User: The target is a bacteriophage protein: MYQYSFGNIDDDCDGPTIGGVEEFRSARWLIGRCGAEAFDAIEIGGLMFVNDGIAEPCTEPDDVPAFYSVYLHYADGHGHGVDCVGDFAAAERARAYAAQIRDAFGWPITIDRTPA

The starting antibody Fv, numbered sequentially along each chain, is: VH: EVQLVESGGGLVQPGGSLRLSCAASGFTFSNYWMNWVRQAPGKGLEWVGEIRVKAHRYTTHYAESVKGRFTISRDDSKNSLYLQMNSLKTEDTAVYYCARDGQEFYGGRIYFYEFAPWGQGTTVTVSS VL: DIVMTQTPLSLSVTPGQPASISCKSSQSLLILGVPLFLNWVLQKPGQSPQRLIYETSNRASGVPDRFSGSGSGTDFTLKISRVEAEDVGVYYCMQDMKTITFGQGTKLEIK

Here is the predicted structure of the unmutated complex.
């Protein structure tokens, strides 16, 4: 799980750099280093800040996501759980990014917690 | 200051065993993949293997030339990386380096630490 | 394994003149059209290797802007626009796509 610092306006580049070339570069690196066979699914979650820049998944109906994350799920024997490969302020951008990965590698998007 | 320091090199006979250590300081060791790379006298660099982090179940991968004879391990509580070398051959004679590996995604930014830094190396000589 | 082939293997350069080193991989190093897995490492005489260029074209911290990396797919180049005495050493290209392999090295000398 990433730990985010969401600082004051006075801190230069405070708040997460959400969505962009840096996110997509992270996905390419992880896939290339692990190999495509290491992953079996894509997941999209909504996240909220809980304290001191720590983000946790939105799990309750009343939770309001601050941003959305795209994850790659590890196949059996290659890892445990998921790794984050992108953070996005807009749900639509998270879905588009996840769809690009799906189209390139054929992994299904098995969890999508973006609003309808 | 980010540092890696290898130790445990020495002279050993063919068929023998040796254990190398790499001590890390100045960074959160448990967050990074680690590699061993060797250099035979007068030759180029050769990757030996890698070990990943706890989230990846400490998975290891090895060059074909050492597979089955060498074992990489780590102790995150001691900030230490290890290379157990068994059934040593004269062609295993080299300087052995450890190197940090990986990227961190933090605060919406990617920090690139692939093969940075390297240690200063420890020398292994396999000779009768 | 991906084989990395460097040319030339040795290079003698007058100070202030440019130098160029080629590295070719036996397989494409692209992931989704981006060549992230080509790196350059410098080993100065008597020293440990050090990262010079990562992800084809990004200079490591402290590397002068006279060093530049470029390339895509299977063909990559390291250029030094004006060689200085401190640039002597052996230059390795390295790929880290799934496994890790190095080129043979290019020894740079000052004449």
């Amino acid at each position: 799980m990433y730990q985010y610092s969401f600082g004051n306006i006075d801190d230069d580049c405070d708040g997460p750099t959400i969505g962009g070339v840096e996110e997509f570069r992270s996905a390419r690196w992880l896939i290339g280093r692990c190999g495509a066979e290491a992953f079996d699914a894509i997941e999209i979650g909504g996240l909220m800040f809980v304290n001191d820049g720590i983000a946790e998944p939105c799990t309750e109906p009343d939770d309001v996501p601050a941003f959305y994350s795209v994850y790659l799920h590890y196949a059996d024997g290659h890892g445990h759980g998921v790794d984050c490969v992108g953070d996005f302020a807009a749900a639509e951008r998270a879905r588009a990014y996840a769809a690009q990965i799906r189209d390139a590698f054929g992994w299904p998007i098995t969890i999508d917690r973006t609003p309808a | 200051e980010v540092q890696l320091v290898e130790s445990g090199g020495g002279l050993v006979q063919p068929g023998g065993s040796l254990r190398l250590s790499c001590a890390a300081s100045g960074f959160t060791f448990s967050n990074y993949w680690m590699n061993w790379v060797r250099q035979a006298p007068g030759k180029g660099l050769e990757w030996v293997g890698e070990i990943r982090v706890k989230a990846h179940r400490y998975t290891t991968h090895y060059a074909e030339s050492v597979k089955g004879r060498f074992t990489i391990s780590r102790d995150d509580s001691k900030n230490s990386l290890y290379l157990q070398m068994n059934s040593l051959k004269t062609e295993d004679t080299a300087v052995y380096y450890c190197a940090r590996d990986g990227q961190e995604f933090y605060g919406g930014r990617i920090y690139f630490y692939e093969f940075a830094p390297w240690g200063q190396g420890t020398t292994v000589t396999v000779s009768s | 394994d991906i084989v990395m082939t460097q040319t030339p293997l040795s290079l003698s350069v007058t100070p202030g003149q440019p130098a160029s080193i080629s590295c070719k991989s036996s397989q494409s190093l692209l992931i989704l059209g981006v060549p992230l897995f080509l790196n350059w490492v410098l080993q100065k005489p008597g020293q440990s290797p050090q990262r010079l260029i990562y992800e084809t074209s990004n200079r490591a911290s402290g590397v002068p802007d006279r060093f530049s990396g470029s390339g895509s797919g299977t063909d990559f180049t390291l250029k030094i626009s004006r060689v200085e005495a401190e640039d002597v050493g052996v230059y390795y290209c390295m790929q880290d796509m799934k496994t890790i392999t190095f080129g043979q090295g290019t020894k740079l000398e000052i004449k």

Expert: All structures and outcomes here come from prediction, not measurement.

User: What happens in the first trial, VH R52->L with VH I110->L?

Expert: Predicted affinity falls. In the parent, the best design so far, VH R52 hydrogen-bonds to the backbone of target R33 and rests against target C34, while VH I110 touches target E22. Leucine cannot supply that bond, but the variant has no reliable pose, and either swap could be responsible.

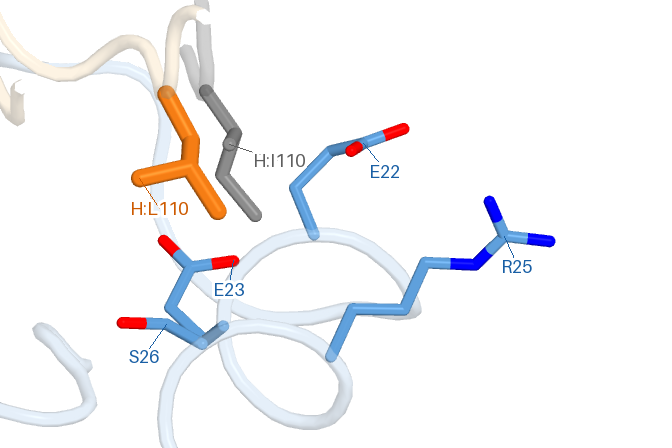
VH I110->L near target E22, E23, R25 and S26, with the old side chain gray, the new one orange and target residues blue. Dashes in these pictures mark polar contacts in a single prediction; the text follows the consensus of the predictions, so the two can differ.

User: What about VH Q103->Y with VH G108->S?

Expert: The pair makes predicted affinity fall. VH Q103 lies against target W29, and VH G108 grazes target Y4, P16 and T17. Larger side chains might crowd this CDR-H3 loop, though the new contacts are too uncertain to tell.

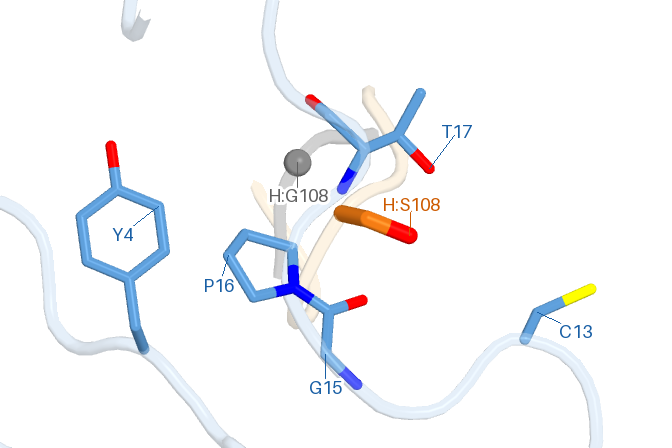
VH G108->S, overlaid on the parent's pose, with target Y4, C13, G15, P16 and T17.

User: And VL D96->E alone?

Expert: Predicted affinity holds about level, so the parent stays. Glutamate keeps the charge, along with the salt bridge, backbone hydrogen bond and packing with target R33. Either acid appears to fit.

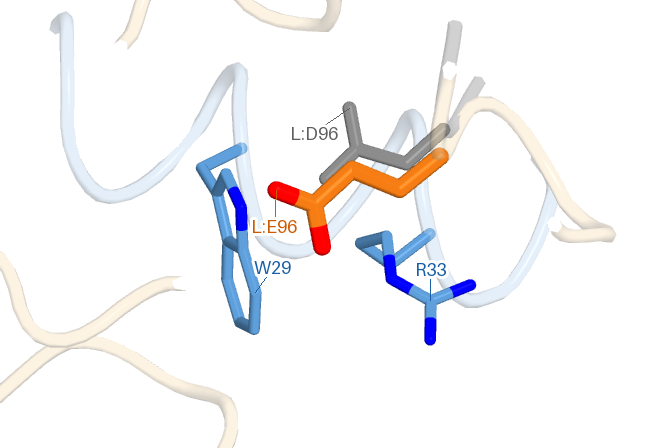
VL D96->E beside target W29 and R33.

User: How do VH W33->Q and VH E50->D fare together?

Expert: Predicted affinity falls. VH W33 covers target W29, R33 and C34, and VH E50 forms a salt bridge with target R33. Glutamine offers less surface and aspartate less reach, but without a dependable pose these remain possible explanations only.

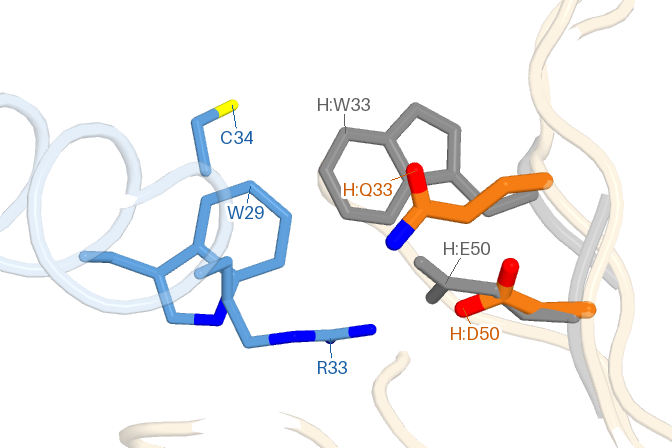
VH W33->Q and E50->D, overlaid on the parent's pose, with target W29, R33 and C34.

User: What comes of VH Y113->N with VL L30->D?

Expert: Predicted affinity rises, and both swaps enter the parent. Neither position touches the target consistently, before or after. The pose shifts: VH Y111 meets target C13, while VH R52 leaves target C34 and VL L32 leaves target F24. The more polar side chains may reshape their loops, but the contacts do not explain the gain.

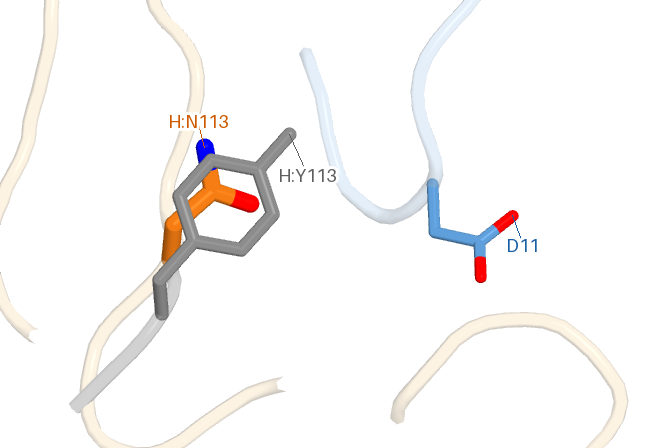
VH Y113->N with target D11.

User: And VH F112->Y with VL M97->E?

Expert: Here predicted affinity falls. VH F112 sits against target D14 and R25, and VL M97 brushes target G32 and R33. An added hydroxyl or charge could be costly to bury, but the variant cannot be placed reliably.

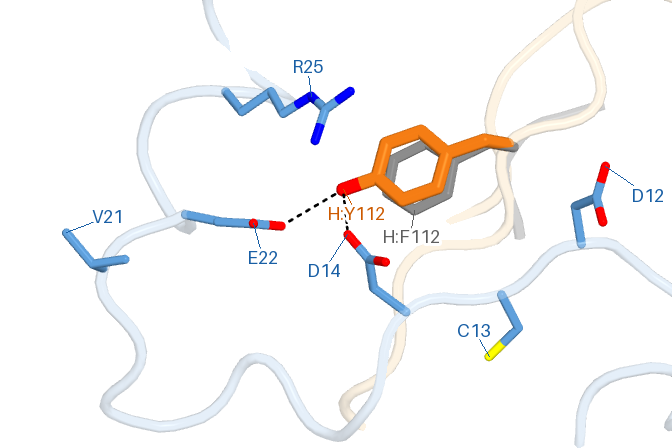
VH F112->Y among target D12, C13, D14, V21, E22 and R25.

User: What if VH Y106->D accompanies the reversal VH N113->Y?

Expert: Predicted affinity falls. Neither site has a lasting target contact in either design, yet the pose moves and VH Y111 loses target C13. That contact arrived with the earlier gain, suggesting an effect on loop shape, though neither swap is isolated.

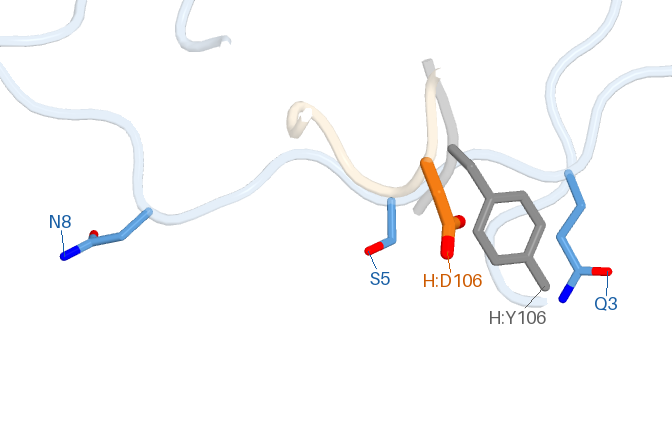
VH Y106->D with target Q3, S5 and N8.

User: How does the trial of VH R52->G and VH G108->L go?

Expert: Predicted affinity falls sharply. Glycine removes the VH R52 side chain that bonds to target R33's backbone, and leucine adds bulk where VH G108 skims target Y4, S5, P16 and T17. Both could alter loop flexibility, but no trustworthy pose emerges.

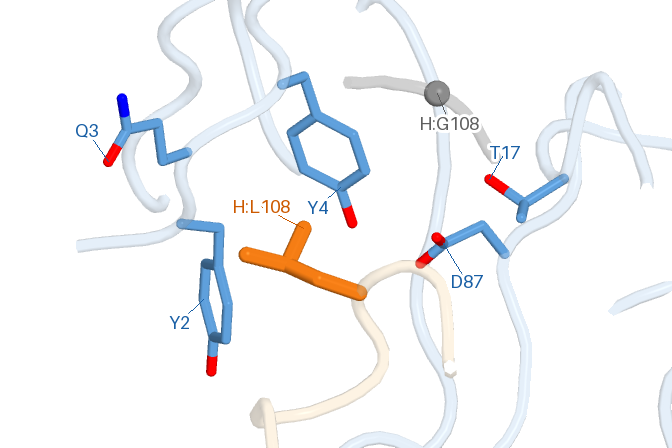
VH G108->L, overlaid on the parent's pose, with target Y2, Q3, Y4, T17 and D87.

User: What about VH D101->E with VH R109->S?

Expert: There is a large fall in predicted affinity. VH D101 makes a salt bridge with target R33, and VH R109 leans on target C13. A longer acid might misalign the bridge, and serine lacks arginine's reach and charge. With the new pose unresolved, either could matter.

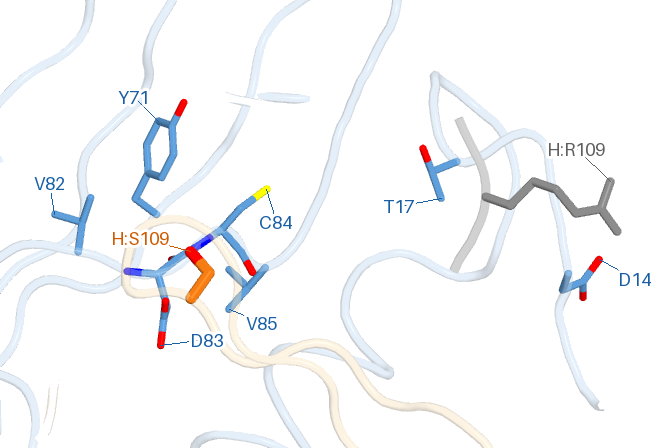
VH R109->S, overlaid on the parent's pose, with target D14, T17, Y71 and V82 through V85.

User: And VH F112->M combined with VL D96->E?

Expert: Predicted affinity rises, making this the parent. Where VH F112 pressed on target D14 and R25, flexible methionine only brushes target R25 and W29. VL E96 keeps the contacts with target R33. In the shifted pose, VL K98 gains a backbone hydrogen bond to target R33, while VH R52 and VH E114 lose their bonds to target R33 and W29, respectively. The VL swap alone changed little, which points to methionine, although that comparison used an earlier parent.

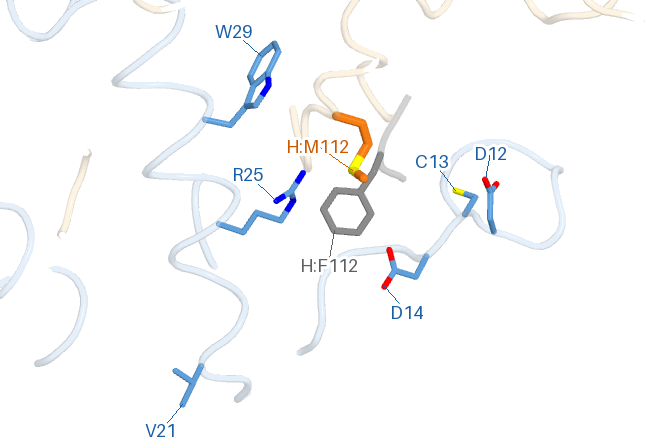
VH F112->M among target D12, C13, D14, V21, R25 and W29.

User: What do VH F105->Y and VH M112->Y do?

Expert: They make predicted affinity fall. VH position 105 trades packing on target D14 for broader contact, including hydrogen bonds to target T17 and D87. VH Y112 bonds to target D12, D14 and E22. However, the pose shifts and VH R109 loses salt bridges to target E23 and D87, which may outweigh the new bonds.

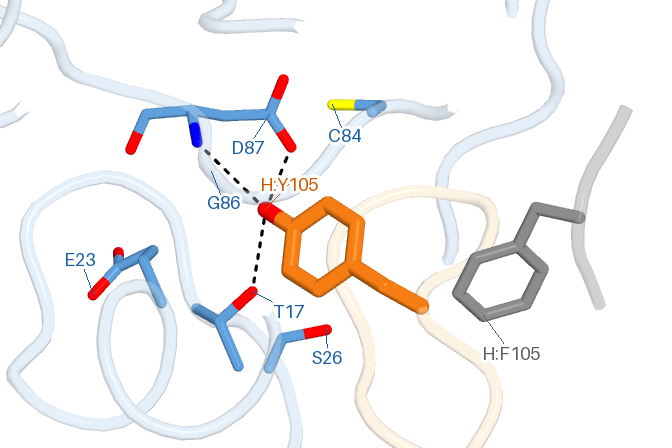
VH F105->Y, with the parent overlaid on the new pose, near target T17, E23, S26, C84, G86 and D87.

User: How about VH W33->D with VH R52->F?

Expert: Predicted affinity is roughly unchanged, and the parent stays. Aspartate gives up tryptophan's packing on target W29 and R33, while phenylalanine, like the arginine it replaces, hardly reaches target R33. As the binder shifts, VH Q103 gains a hydrogen bond and VH E114 a salt bridge to target R25, perhaps compensating. Neither replaced residue seems essential in this parent.

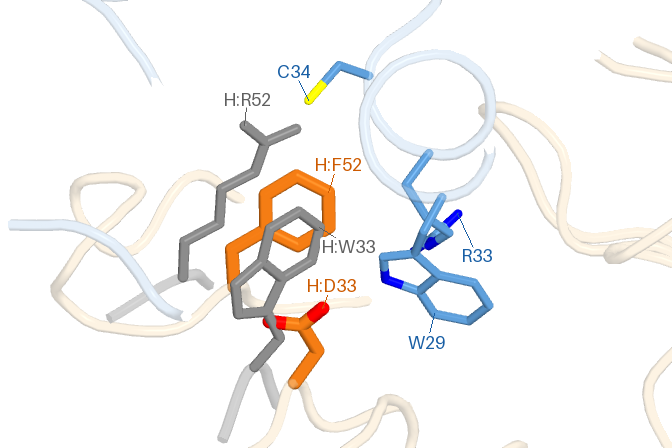
VH W33->D and R52->F beside target W29, R33 and C34.

User: And VH A116->F?

Expert: Predicted affinity barely moves, so the swap is not kept. Neither residue engages the target steadily, so the ring apparently adds little, although VH R109 picks up contact with target S26.

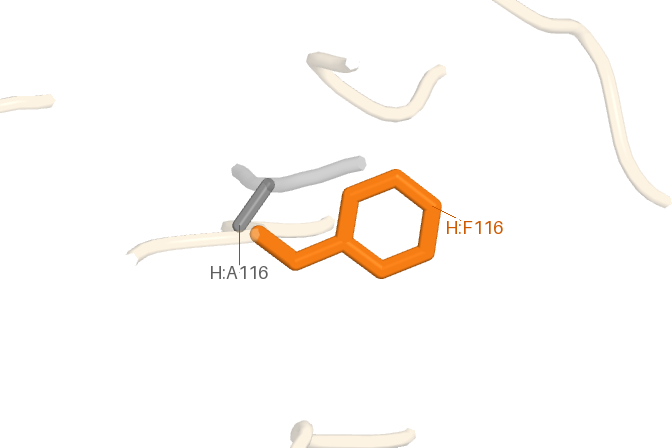
VH A116->F, with no target residue close enough to draw.

User: What does VH M112->Y do by itself?

Expert: Predicted affinity falls steeply. Tyrosine replaces methionine's light contacts with a hydrogen bond to target E22 and packing against target R25. Again the pose shifts, VH R109 loses both salt bridges, and VL I31 leaves target G32. The rigid ring seems to gain local contacts at the expense of the overall fit.

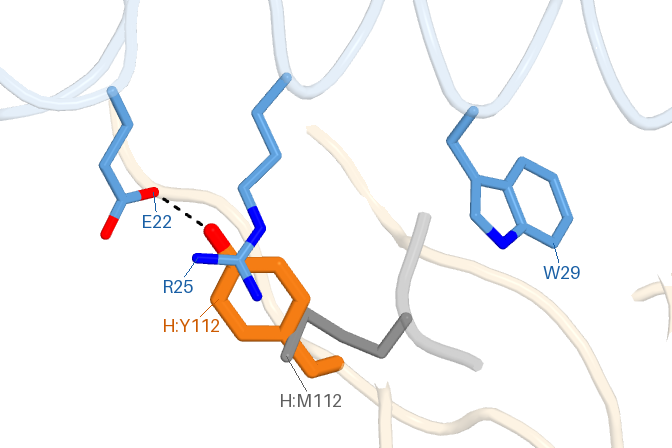
VH M112->Y beside target E22, R25 and W29.

User: What about VH F115->Y?

Expert: Predicted affinity rises, and the swap joins the parent. Neither ring makes a stable target contact, so the hydroxyl presumably acts indirectly, perhaps by repositioning CDR-H3. In the new pose, VH Q103 packs against and hydrogen-bonds to target W29. This may offset losses that include VH R109's bridge to target E23 and VL E96's backbone bond to target R33.

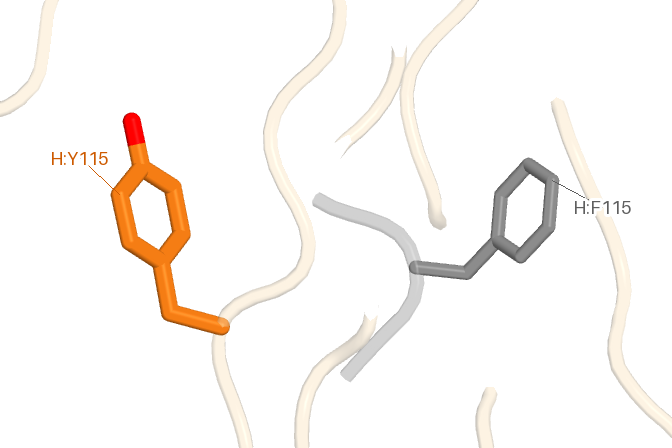
VH F115->Y, with the parent overlaid on the new pose and no target residue near enough to draw.

User: And VL I31->Q with VL K98->T?

Expert: Predicted affinity falls a long way. Both positions keep their backbone hydrogen bonds, but glutamine loses isoleucine's packing on target G32. Short, neutral threonine loses lysine's contact with target G35 and salt bridge to target E37. Elsewhere, VH Q103 loses its bond to target W29. The side chains appear to matter, though their shares cannot be separated.

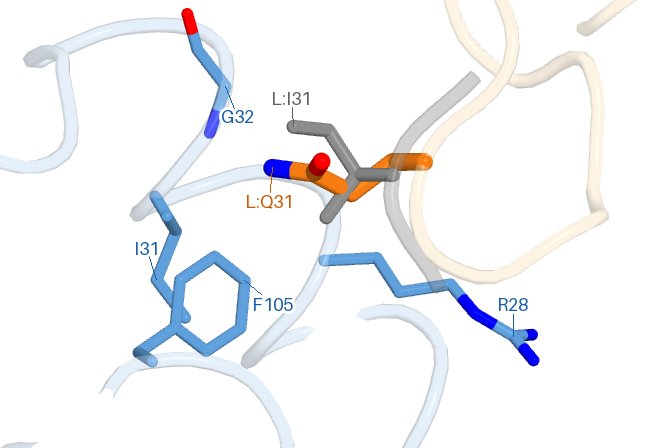
VL I31->Q beside the target's R28, I31, G32 and F105.

User: How does VH F105->Y fare alone?

Expert: Predicted affinity stays about the same, leaving the parent in place. Packing on target W29 gives way to a hydrogen bond with it, and that tryptophan gains contact with VL E96 while losing VH W33. It looks like an even trade.

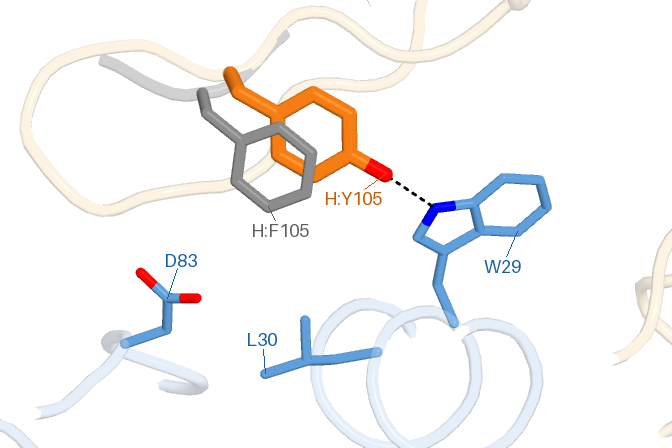
VH F105->Y near target W29, L30 and D83.

User: Which design is best overall?

Expert: It carries VH F112->M, Y113->N and F115->Y, with VL L30->D and D96->E. Its predicted affinity is far above the start's, and its modelled interface is moderately confident.

Its sequence is: VH: EVQLVESGGGLVQPGGSLRLSCAASGFTFSNYWMNWVRQAPGKGLEWVGEIRVKAHRYTTHYAESVKGRFTISRDDSKNSLYLQMNSLKTEDTAVYYCARDGQEFYGGRIYMNEYAPWGQGTTVTVSS VL: DIVMTQTPLSLSVTPGQPASISCKSSQSLDILGVPLFLNWVLQKPGQSPQRLIYETSNRASGVPDRFSGSGSGTDFTLKISRVEAEDVGVYYCMQEMKTITFGQGTKLEIK

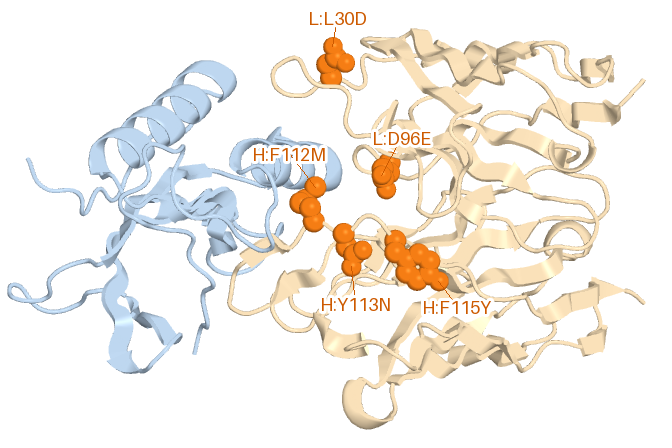
The whole final complex, with the target pale blue, the binder pale orange and side chains that differ from the start as orange spheres.

User: What does this target want from a binder?

Expert: The predictions favor complementary charges and close packing along the target's largely helical stretch from R25 to E37. Acids at VH 50, VH 101 and VL 96 surround target R33, VL E55 pairs with target R25, and VL K98 with target E37. Hydrophobic VL I31, L32, V34, L36 and F37 cover the surface around target R28, W29 and G32. Target W29 also takes packing from VH F105, I110 and M112, and a hydrogen bond from VH Q103. Farther out, VH R109 pairs with target D87, and VH H56 and R57 bond to target D83 and H80.

They also favor flexible methionine at VH 112 and, away from direct contact, tyrosine at VH 115 and the pairing of VH N113 with VL D30. The clearest thing to avoid is tyrosine at VH 112, despite its extra contacts. Replacing VH E50, D101, G108 or R109, or VL I31 or K98, also looks risky, though that evidence comes only from paired swaps.